Engineer: This site on GutM, a transcriptional regulator from Eubacteriales, offers a strand flanked by helices, with positively charged side chains close to greasy and aromatic ones. How does a nanobody satisfy that mixture?

The target sequence is: MNSALMFGICLAAALFLQTWGSLVQYRRVTRDYQEIRKRNAVVSVGKSTYRGMNRTAVLGFNSSGILNEAYILSGITVFAKLKPLSGHDGEHYSAVKDYYSKDKRMACVVQAVRYMEGSYD

The starting nanobody is: QVKLQESGGGLVQPGESLTLSCAVSVRGFSHYTLGWYRQAPGKQREMVASISSGGSTKYLDSVKGRFTVSRDNTKNTVKLQMNSLKPEDTAIYYCNADRRLYDNEVVYWGQGTQVTVSS

In silico complex, binder last:
Amino acid sequence: MNSALMFGICLAAALFLQTWGSLVQYRRVTRDYQEIRKRNAVVSVGKSTYRGMNRTAVLGFNSSGILNEAYILSGITVFAKLKPLSGHDGEHYSAVKDYYSKDKRMACVVQAVRYMEGSYD
Amino acid sequence: QVKLQESGGGLVQPGESLTLSCAVSVRGFSHYTLGWYRQAPGKQREMVASISSGGSTKYLDSVKGRFTVSRDNTKNTVKLQMNSLKPEDTAIYYCNADRRLYDNEVVYWGQGTQVTVSS
Repeated sequence: MNSALMFGICLAAALFLQTWGSLVQYRRVTRDYQEIRKRNAVVSVGKSTYRGMNRTAVLGFNSSGILNEAYILSGITVFAKLKPLSGHDGEHYSAVKDYYSKDKRMACVVQAVRYMEGSYD
Repeated sequence: QVKLQESGGGLVQPGESLTLSCAVSVRGFSHYTLGWYRQAPGKQREMVASISSGGSTKYLDSVKGRFTVSRDNTKNTVKLQMNSLKPEDTAIYYCNADRRLYDNEVVYWGQGTQVTVSS
């Protein structure tokens, strides 16, 4: 088997594994998001870019606007997943927004709060 | 306070009909996709019917032809007409409102209403 043919086979295998890994990661993240949507009265998603990296915040609230759970998804690799954002359980959405208001890394959290807060009277 | 209030659930016999209604207290109601989901004991919550902001509908295969979803943008309500009810339709039915704009999404859920079809 010549070297050019072997190189082509290895390249094709690498591209296949990359594609498969991306599909597995997509399905895992989607499944986790759907579970978060089911267990919170209000779910809000915000997105932002920081230093060329996409960041997504998923915030789950009760009907009174109190945070139940929060998650961040960062990056584009096959290892990216929704990571819990701790320290704010039981806080009102306004306190969460104020806490991150000057944090450019967490602009996605602020956007998620802004998108849902207009729905509360 | 945002509220989705379901009503119209109850106990019925097979073959009977029920109308579920959901009052949706959100700003910009006409921009939301509205839906009905159900969850039977020990099972996962599943989409039953949805109606987009433009009026396009989707249905679970097992309820097509029996259930009809509709919306009233002047009363901020979504309704589910359930005809020819079967025991397998027994579940808690949830109203849902979902709005997506660019990179943002917000989802609201009601508390649910019980529908029981006796066997």

Analyst: Its CDR3 loop and the adjoining framework run along the target's strand, pairing backbone to backbone with A41, V43 and V45. Its side chains reach target Y33 and R37 on one helix and Y115, M116 and S119 on another. Numbering is sequential along each chain, with no antibody scheme. None of these binders has been made or assayed, so all structures and outcomes are predictions. Each trial is compared with the parent sequence, the best design up to that point.

Engineer: What does E105->S do in the binder's CDR3?

Analyst: It is expected to make little difference. Glutamate hydrogen-bonds to target Y33 and rests against V45. Serine gives up both contacts but keeps the backbone pairing with V45, which suggests that the main chain matters more here.

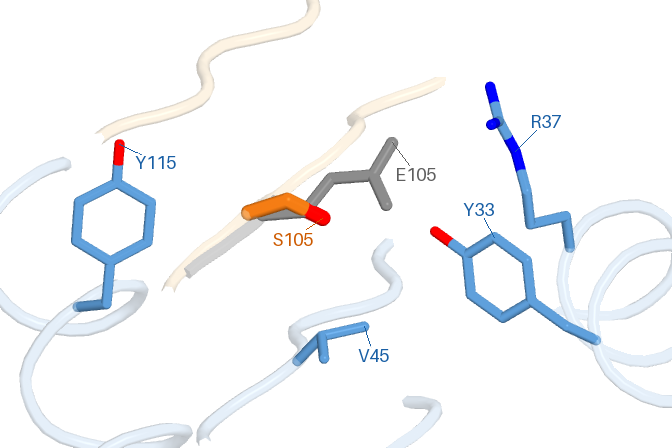
E105->S with target Y33, R37, V45 and Y115; in close-ups, the old side chain is gray, the new one orange and the target blue. Only one of the repeated predictions is pictured each time, with dashes for its possible hydrogen bonds; the discussion ignores those that don't recur across predictions.

Engineer: And D98->R, early in CDR3?

Analyst: That is expected to hurt badly. Binder D98 forms a salt bridge with target R37, and with arginine there the complex cannot be placed reliably. Setting one positive charge against another is a likely cause.

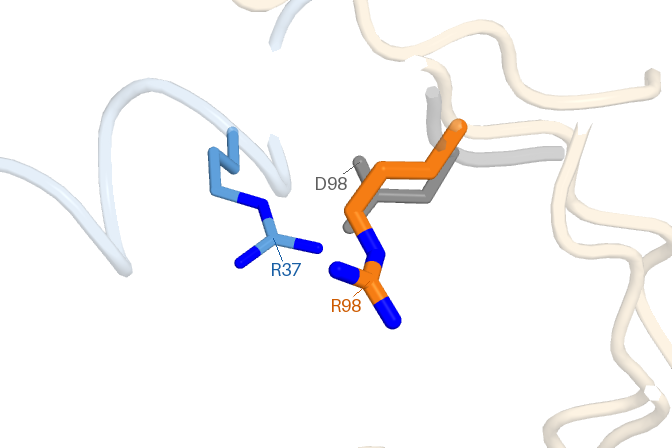
D98->R with target R37.

Engineer: How does L101->Y fare, further along the loop?

Analyst: Predicted binding stays about level. Tyrosine leans on target Y115 as leucine does, but the backbone hydrogen bond to that residue goes. Binder N104 gains hydrogen bonds to Y115 and the K47 backbone, perhaps compensating.

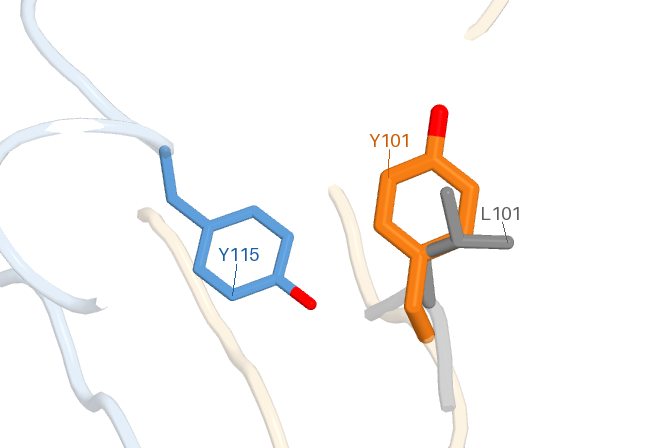
L101->Y with target Y115.

Engineer: What about R100->D + D103->G + E105->R + Y108->N, all in CDR3?

Analyst: Together they are expected to hurt severely, and no dependable binding geometry emerges. In the parent sequence, R100 grazes target Y115, D103 lies against K47, E105 bonds to Y33, and Y108 touches V42 and bonds to S119. With so much altered, no single change can be blamed.

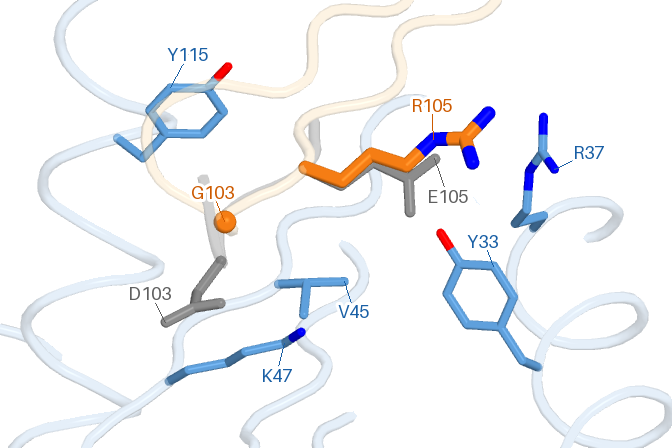
E105->R and D103->G with target Y33, R37, V45, K47 and Y115.

Engineer: What happens with D103->E alone?

Analyst: The expected effect is negligible. The longer acid still lies against target K47, and binder Y108 gains a hydrogen bond to the M116 backbone without any clear benefit. Either acid length seems acceptable.

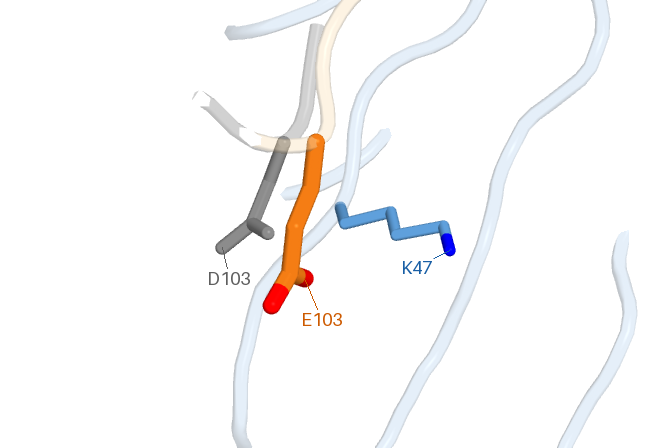
D103->E with target K47.

Engineer: And shortening a CDR3 side chain with R100->S?

Analyst: It is expected neither to help nor to hurt. Serine, like arginine, only brushes target Y115, so there is little to lose. A salt bridge appears between binder R27 and target D121, but brings no net gain.

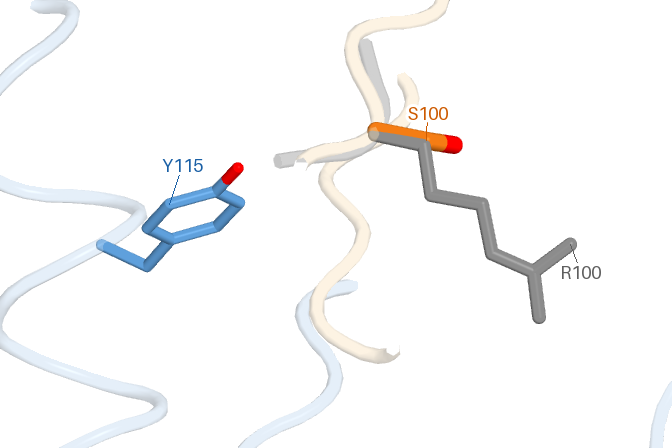
R100->S with target Y115.

Engineer: Over in CDR1, what does Y32->R do?

Analyst: It is expected to hurt greatly, leaving the binder without a trustworthy placement. Y32 only skims target S119, so its contacts don't explain the size of the loss.

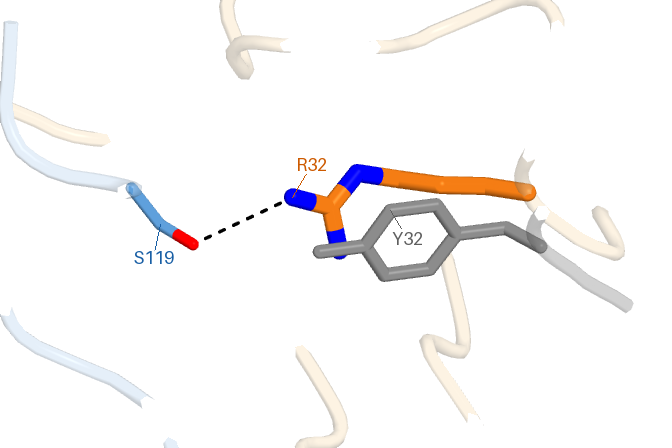
Y32->R with target S119.

Engineer: Back in CDR3, how about L101->F?

Analyst: The prediction is essentially unchanged. Phenylalanine keeps the contact with target Y115 and loses the backbone hydrogen bond, just as tyrosine does. An aromatic ring seems to offer no advantage over leucine.

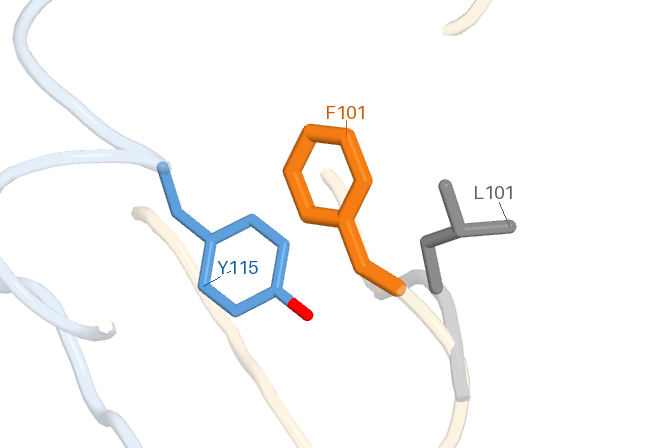
L101->F with target Y115.

Engineer: What does a ring do further on, with E105->W?

Analyst: This change is expected to hurt. Glutamate's contacts with target Y33 and V45 give way to an uncertain arrangement of the complex. Since serine is tolerated, the trouble is probably tryptophan's bulk beside the paired strands rather than the missing acid.

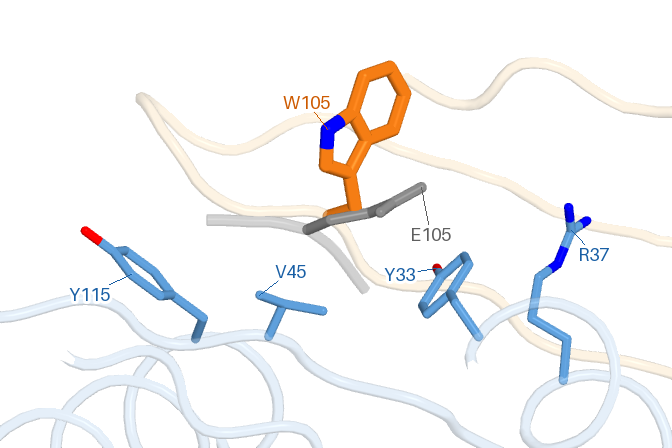
E105->W with target Y33, R37, V45 and Y115.

Engineer: And R100->Y?

Analyst: No real shift is expected. Arginine's faint touch on target Y115 disappears, and tyrosine finds no lasting partner. Taken with the serine result, this suggests that the side chain contributes little.

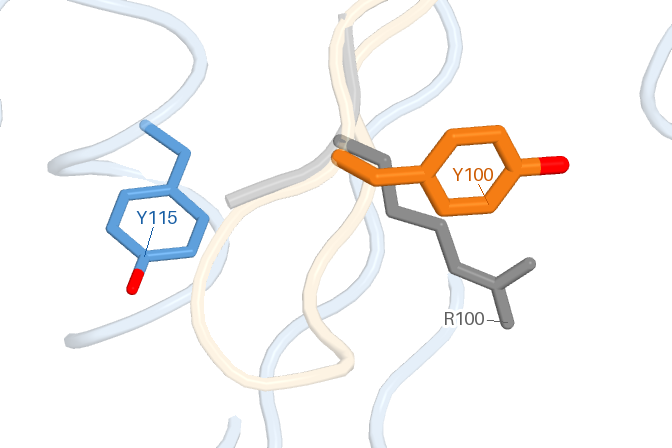
R100->Y with target Y115.

Engineer: Near the end of CDR3, what does V107->N do?

Analyst: It is expected to be roughly neutral. Asparagine loses valine's contact with target R37 while the backbone stays paired with V43. The parent sequence is still the starting design.

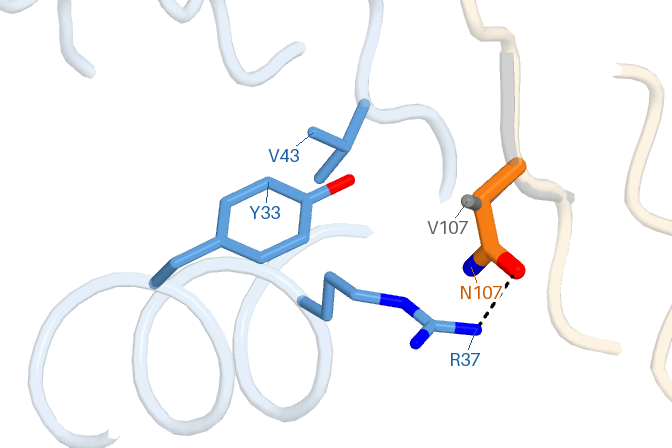
V107->N with target Y33, R37 and V43.

Engineer: And V107->F at the same position?

Analyst: That is expected to help, and it becomes the parent sequence. Phenylalanine keeps both the V43 pairing and the contact with target R37. A broad aromatic face may suit arginine's long chain and flat, charged tip better than valine does. The gain comes despite losing the salt bridge from binder D98 to R37, so that bridge appears dispensable here.

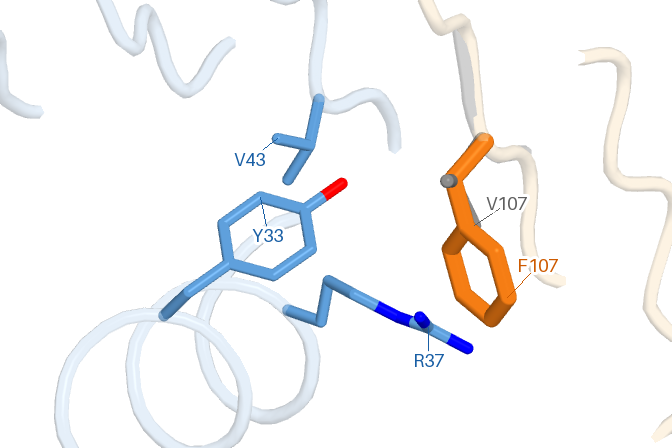
V107->F with target Y33, R37 and V43.

Engineer: What if the ring is exchanged, with F107->H?

Analyst: It is expected to hurt a great deal. Where phenylalanine sits against target R37 and pairs with V43, histidine yields no reliable complex. Its smaller, more polar ring may be a poorer partner for arginine, though polarity alone cannot be the explanation, since asparagine matches valine.

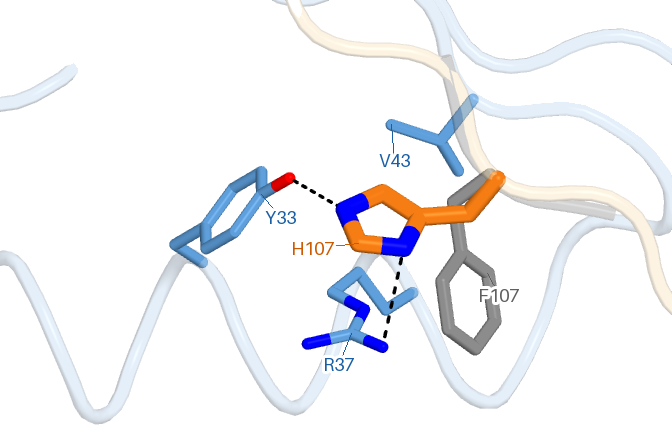
F107->H with target Y33, R37 and V43.

Engineer: How does N104->E do in the middle of CDR3?

Analyst: It too is expected to hurt heavily. Binder N104 nestles against target Y115, and with glutamate the binding geometry becomes uncertain. A longer, charged side chain may be hard to accommodate beside that ring.

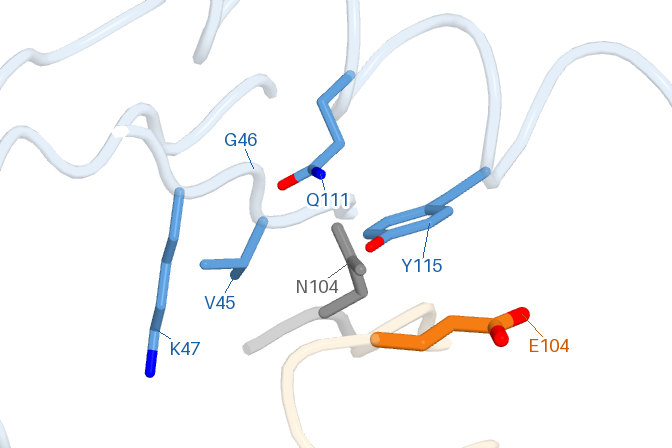
N104->E with target V45, G46, K47, Q111 and Y115.

Engineer: What about adding a carbon with V106->I?

Analyst: Predicted binding holds about steady. Isoleucine keeps target Y115 and M116 and also reaches V42 and S44. Binder N104 gains a bond to the V45 backbone, and binder K3 replaces V2 against Y120, but Y108 stops pressing on S119. The gains and losses may cancel, and valine stays.

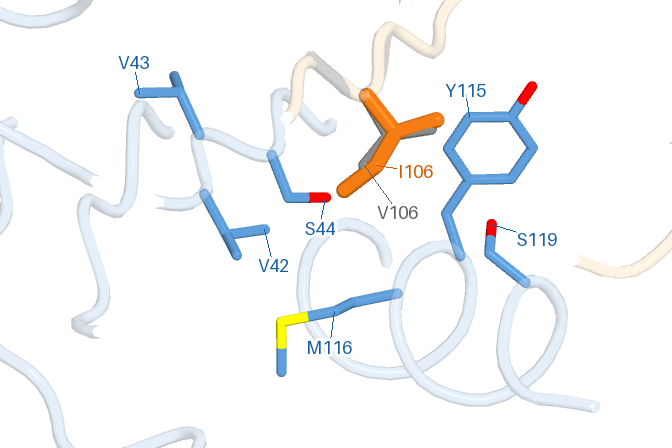
V106->I with target V42, V43, S44, Y115, M116 and S119.

Engineer: And a polar residue in that loop, L101->N?

Analyst: It is expected to help greatly, and joins F107 in the parent sequence. Asparagine touches target Y115 much as leucine does, so the visible differences lie with its neighbours. Binder D103 trades resting against K47 for backbone pairing with it, and N104 hydrogen-bonds to the backbones of target V45 and Q111. Asparagine may favor a loop shape that extends the strand pairing, in a way that leucine and the aromatic residues do not.

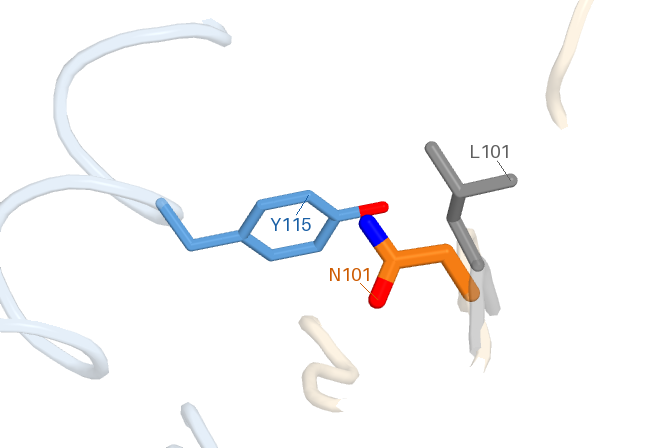
L101->N with target Y115.

Engineer: What comes of Y32->D + N101->L + D103->T + N104->D, across CDR1 and CDR3?

Analyst: The set is expected to hurt substantially. D32 loses tyrosine's hydrogen bond to target S119, and T103 merely rests against K47 instead of pairing with it. L101 and D104 still touch Y115. D104 also meets G46 and bonds to Q111 and the K47 backbone, but asparagine's bonds to the V45 and Q111 backbones are gone. Elsewhere, binder R99 gains a bond to S119 and binder Q44 loses one to K38. Undoing the helpful N101 probably contributes, but the shares cannot be separated.

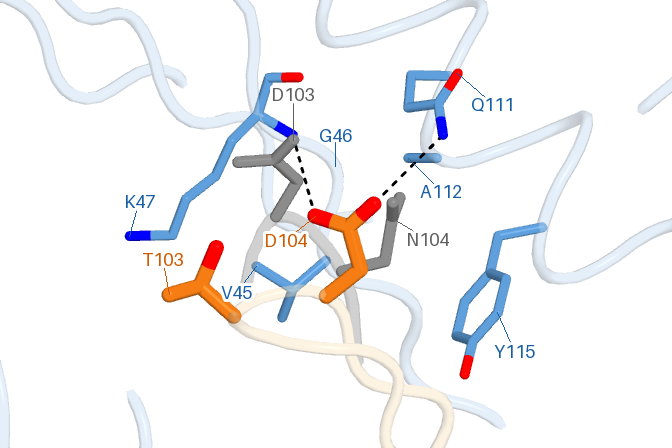
N104->D and D103->T with target V45, G46, K47, Q111, A112 and Y115.

Engineer: How does an acid fare with F107->D?

Analyst: It is expected to hurt sharply. Aspartate keeps the V43 pairing and forms a salt bridge with target R37, while binder R99 bonds to the Y115 backbone and binder R100 no longer sits near R37's like charge. But the ring's contact is gone, as are binder R27's backbone pairing with S119 and E105's bond to Y33. Charge pairing seems a poor substitute for covering this arginine, perhaps because both charges must shed water.

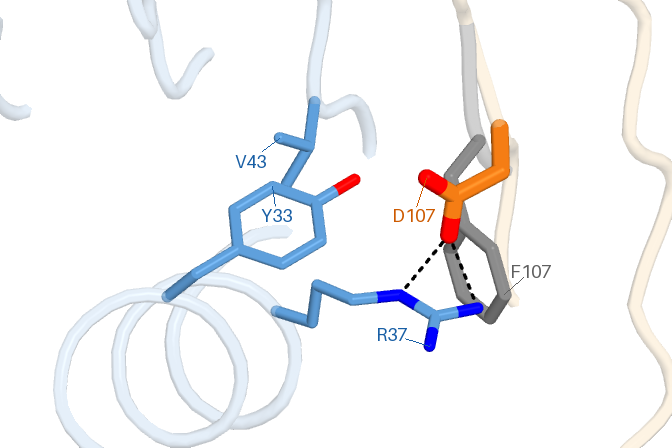
F107->D with target Y33, R37 and V43.

Engineer: And Y32->W + D98->E + R99->L + E105->S?

Analyst: This combination is expected to help, and it is carried forward. W32 lies against target S119 in place of tyrosine's hydrogen bond. E98 just reaches Y33 and R37, where aspartate has no stable contact, and L99 takes over arginine's place against Y115. S105 gives up glutamate's bonds to Y33 and R37 and its side-chain contact with V45, but keeps the V45 pairing and adds a backbone hydrogen bond to S44. Binder R100 is no longer close to R37, which may ease repulsion, though Y108 loses some contact with S119. No one change can take the credit, and E105->S alone is neutral in the starting design.

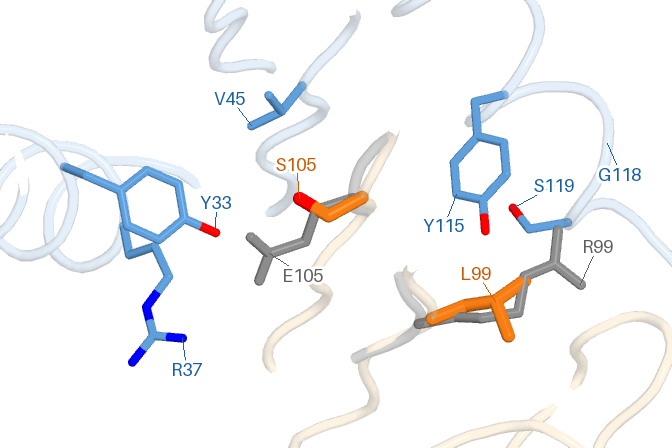
E105->S and R99->L with target Y33, R37, V45, Y115, G118 and S119.

Engineer: Which design is best overall?

Analyst: The one carrying Y32->W + D98->E + R99->L + L101->N + E105->S + V107->F. It is expected to bind far better than the start, and its interface is modelled with confidence.

Its sequence is: QVKLQESGGGLVQPGESLTLSCAVSVRGFSHWTLGWYRQAPGKQREMVASISSGGSTKYLDSVKGRFTVSRDNTKNTVKLQMNSLKPEDTAIYYCNAELRNYDNSVFYWGQGTQVTVSS

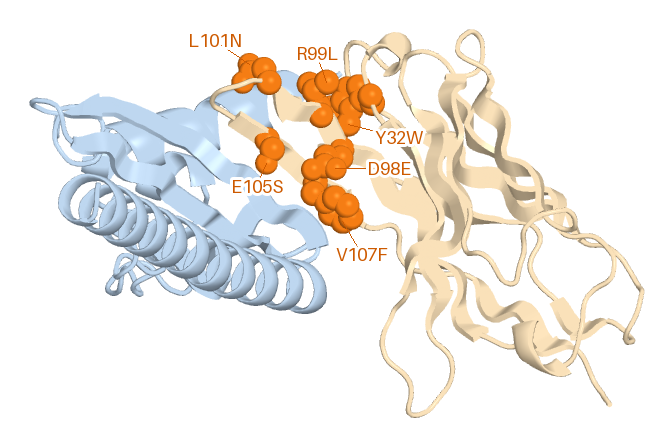
The whole final complex, with the target pale blue, the binder pale orange and side chains that differ from the start as orange spheres.

Engineer: So what does this target want from a binder?

Analyst: The predictions favor backbone pairing along its strand, with binder positions 103, 105, 107 and 109 meeting target K47, V45, V43 and A41. The clearest side-chain preferences are phenylalanine at 107, against target R37, and asparagine at 101, which seems to shape the loop.

On the other helix, the favored design surrounds target Y115 with L99, N101, N104 and a branched, greasy residue at 106. Aromatic residues at 32 and 108 meet S119, with Y108 also covering V42. Position 100 is permissive, 103 takes either acid, and serine is enough at 105.

The predictions argue against arginine at 32 or 98, glutamate at 104, tryptophan at 105, and histidine or aspartate in place of F107. Despite the site's positive charges, they favor backbone hydrogen bonds and well-fitted neutral side chains over added salt bridges.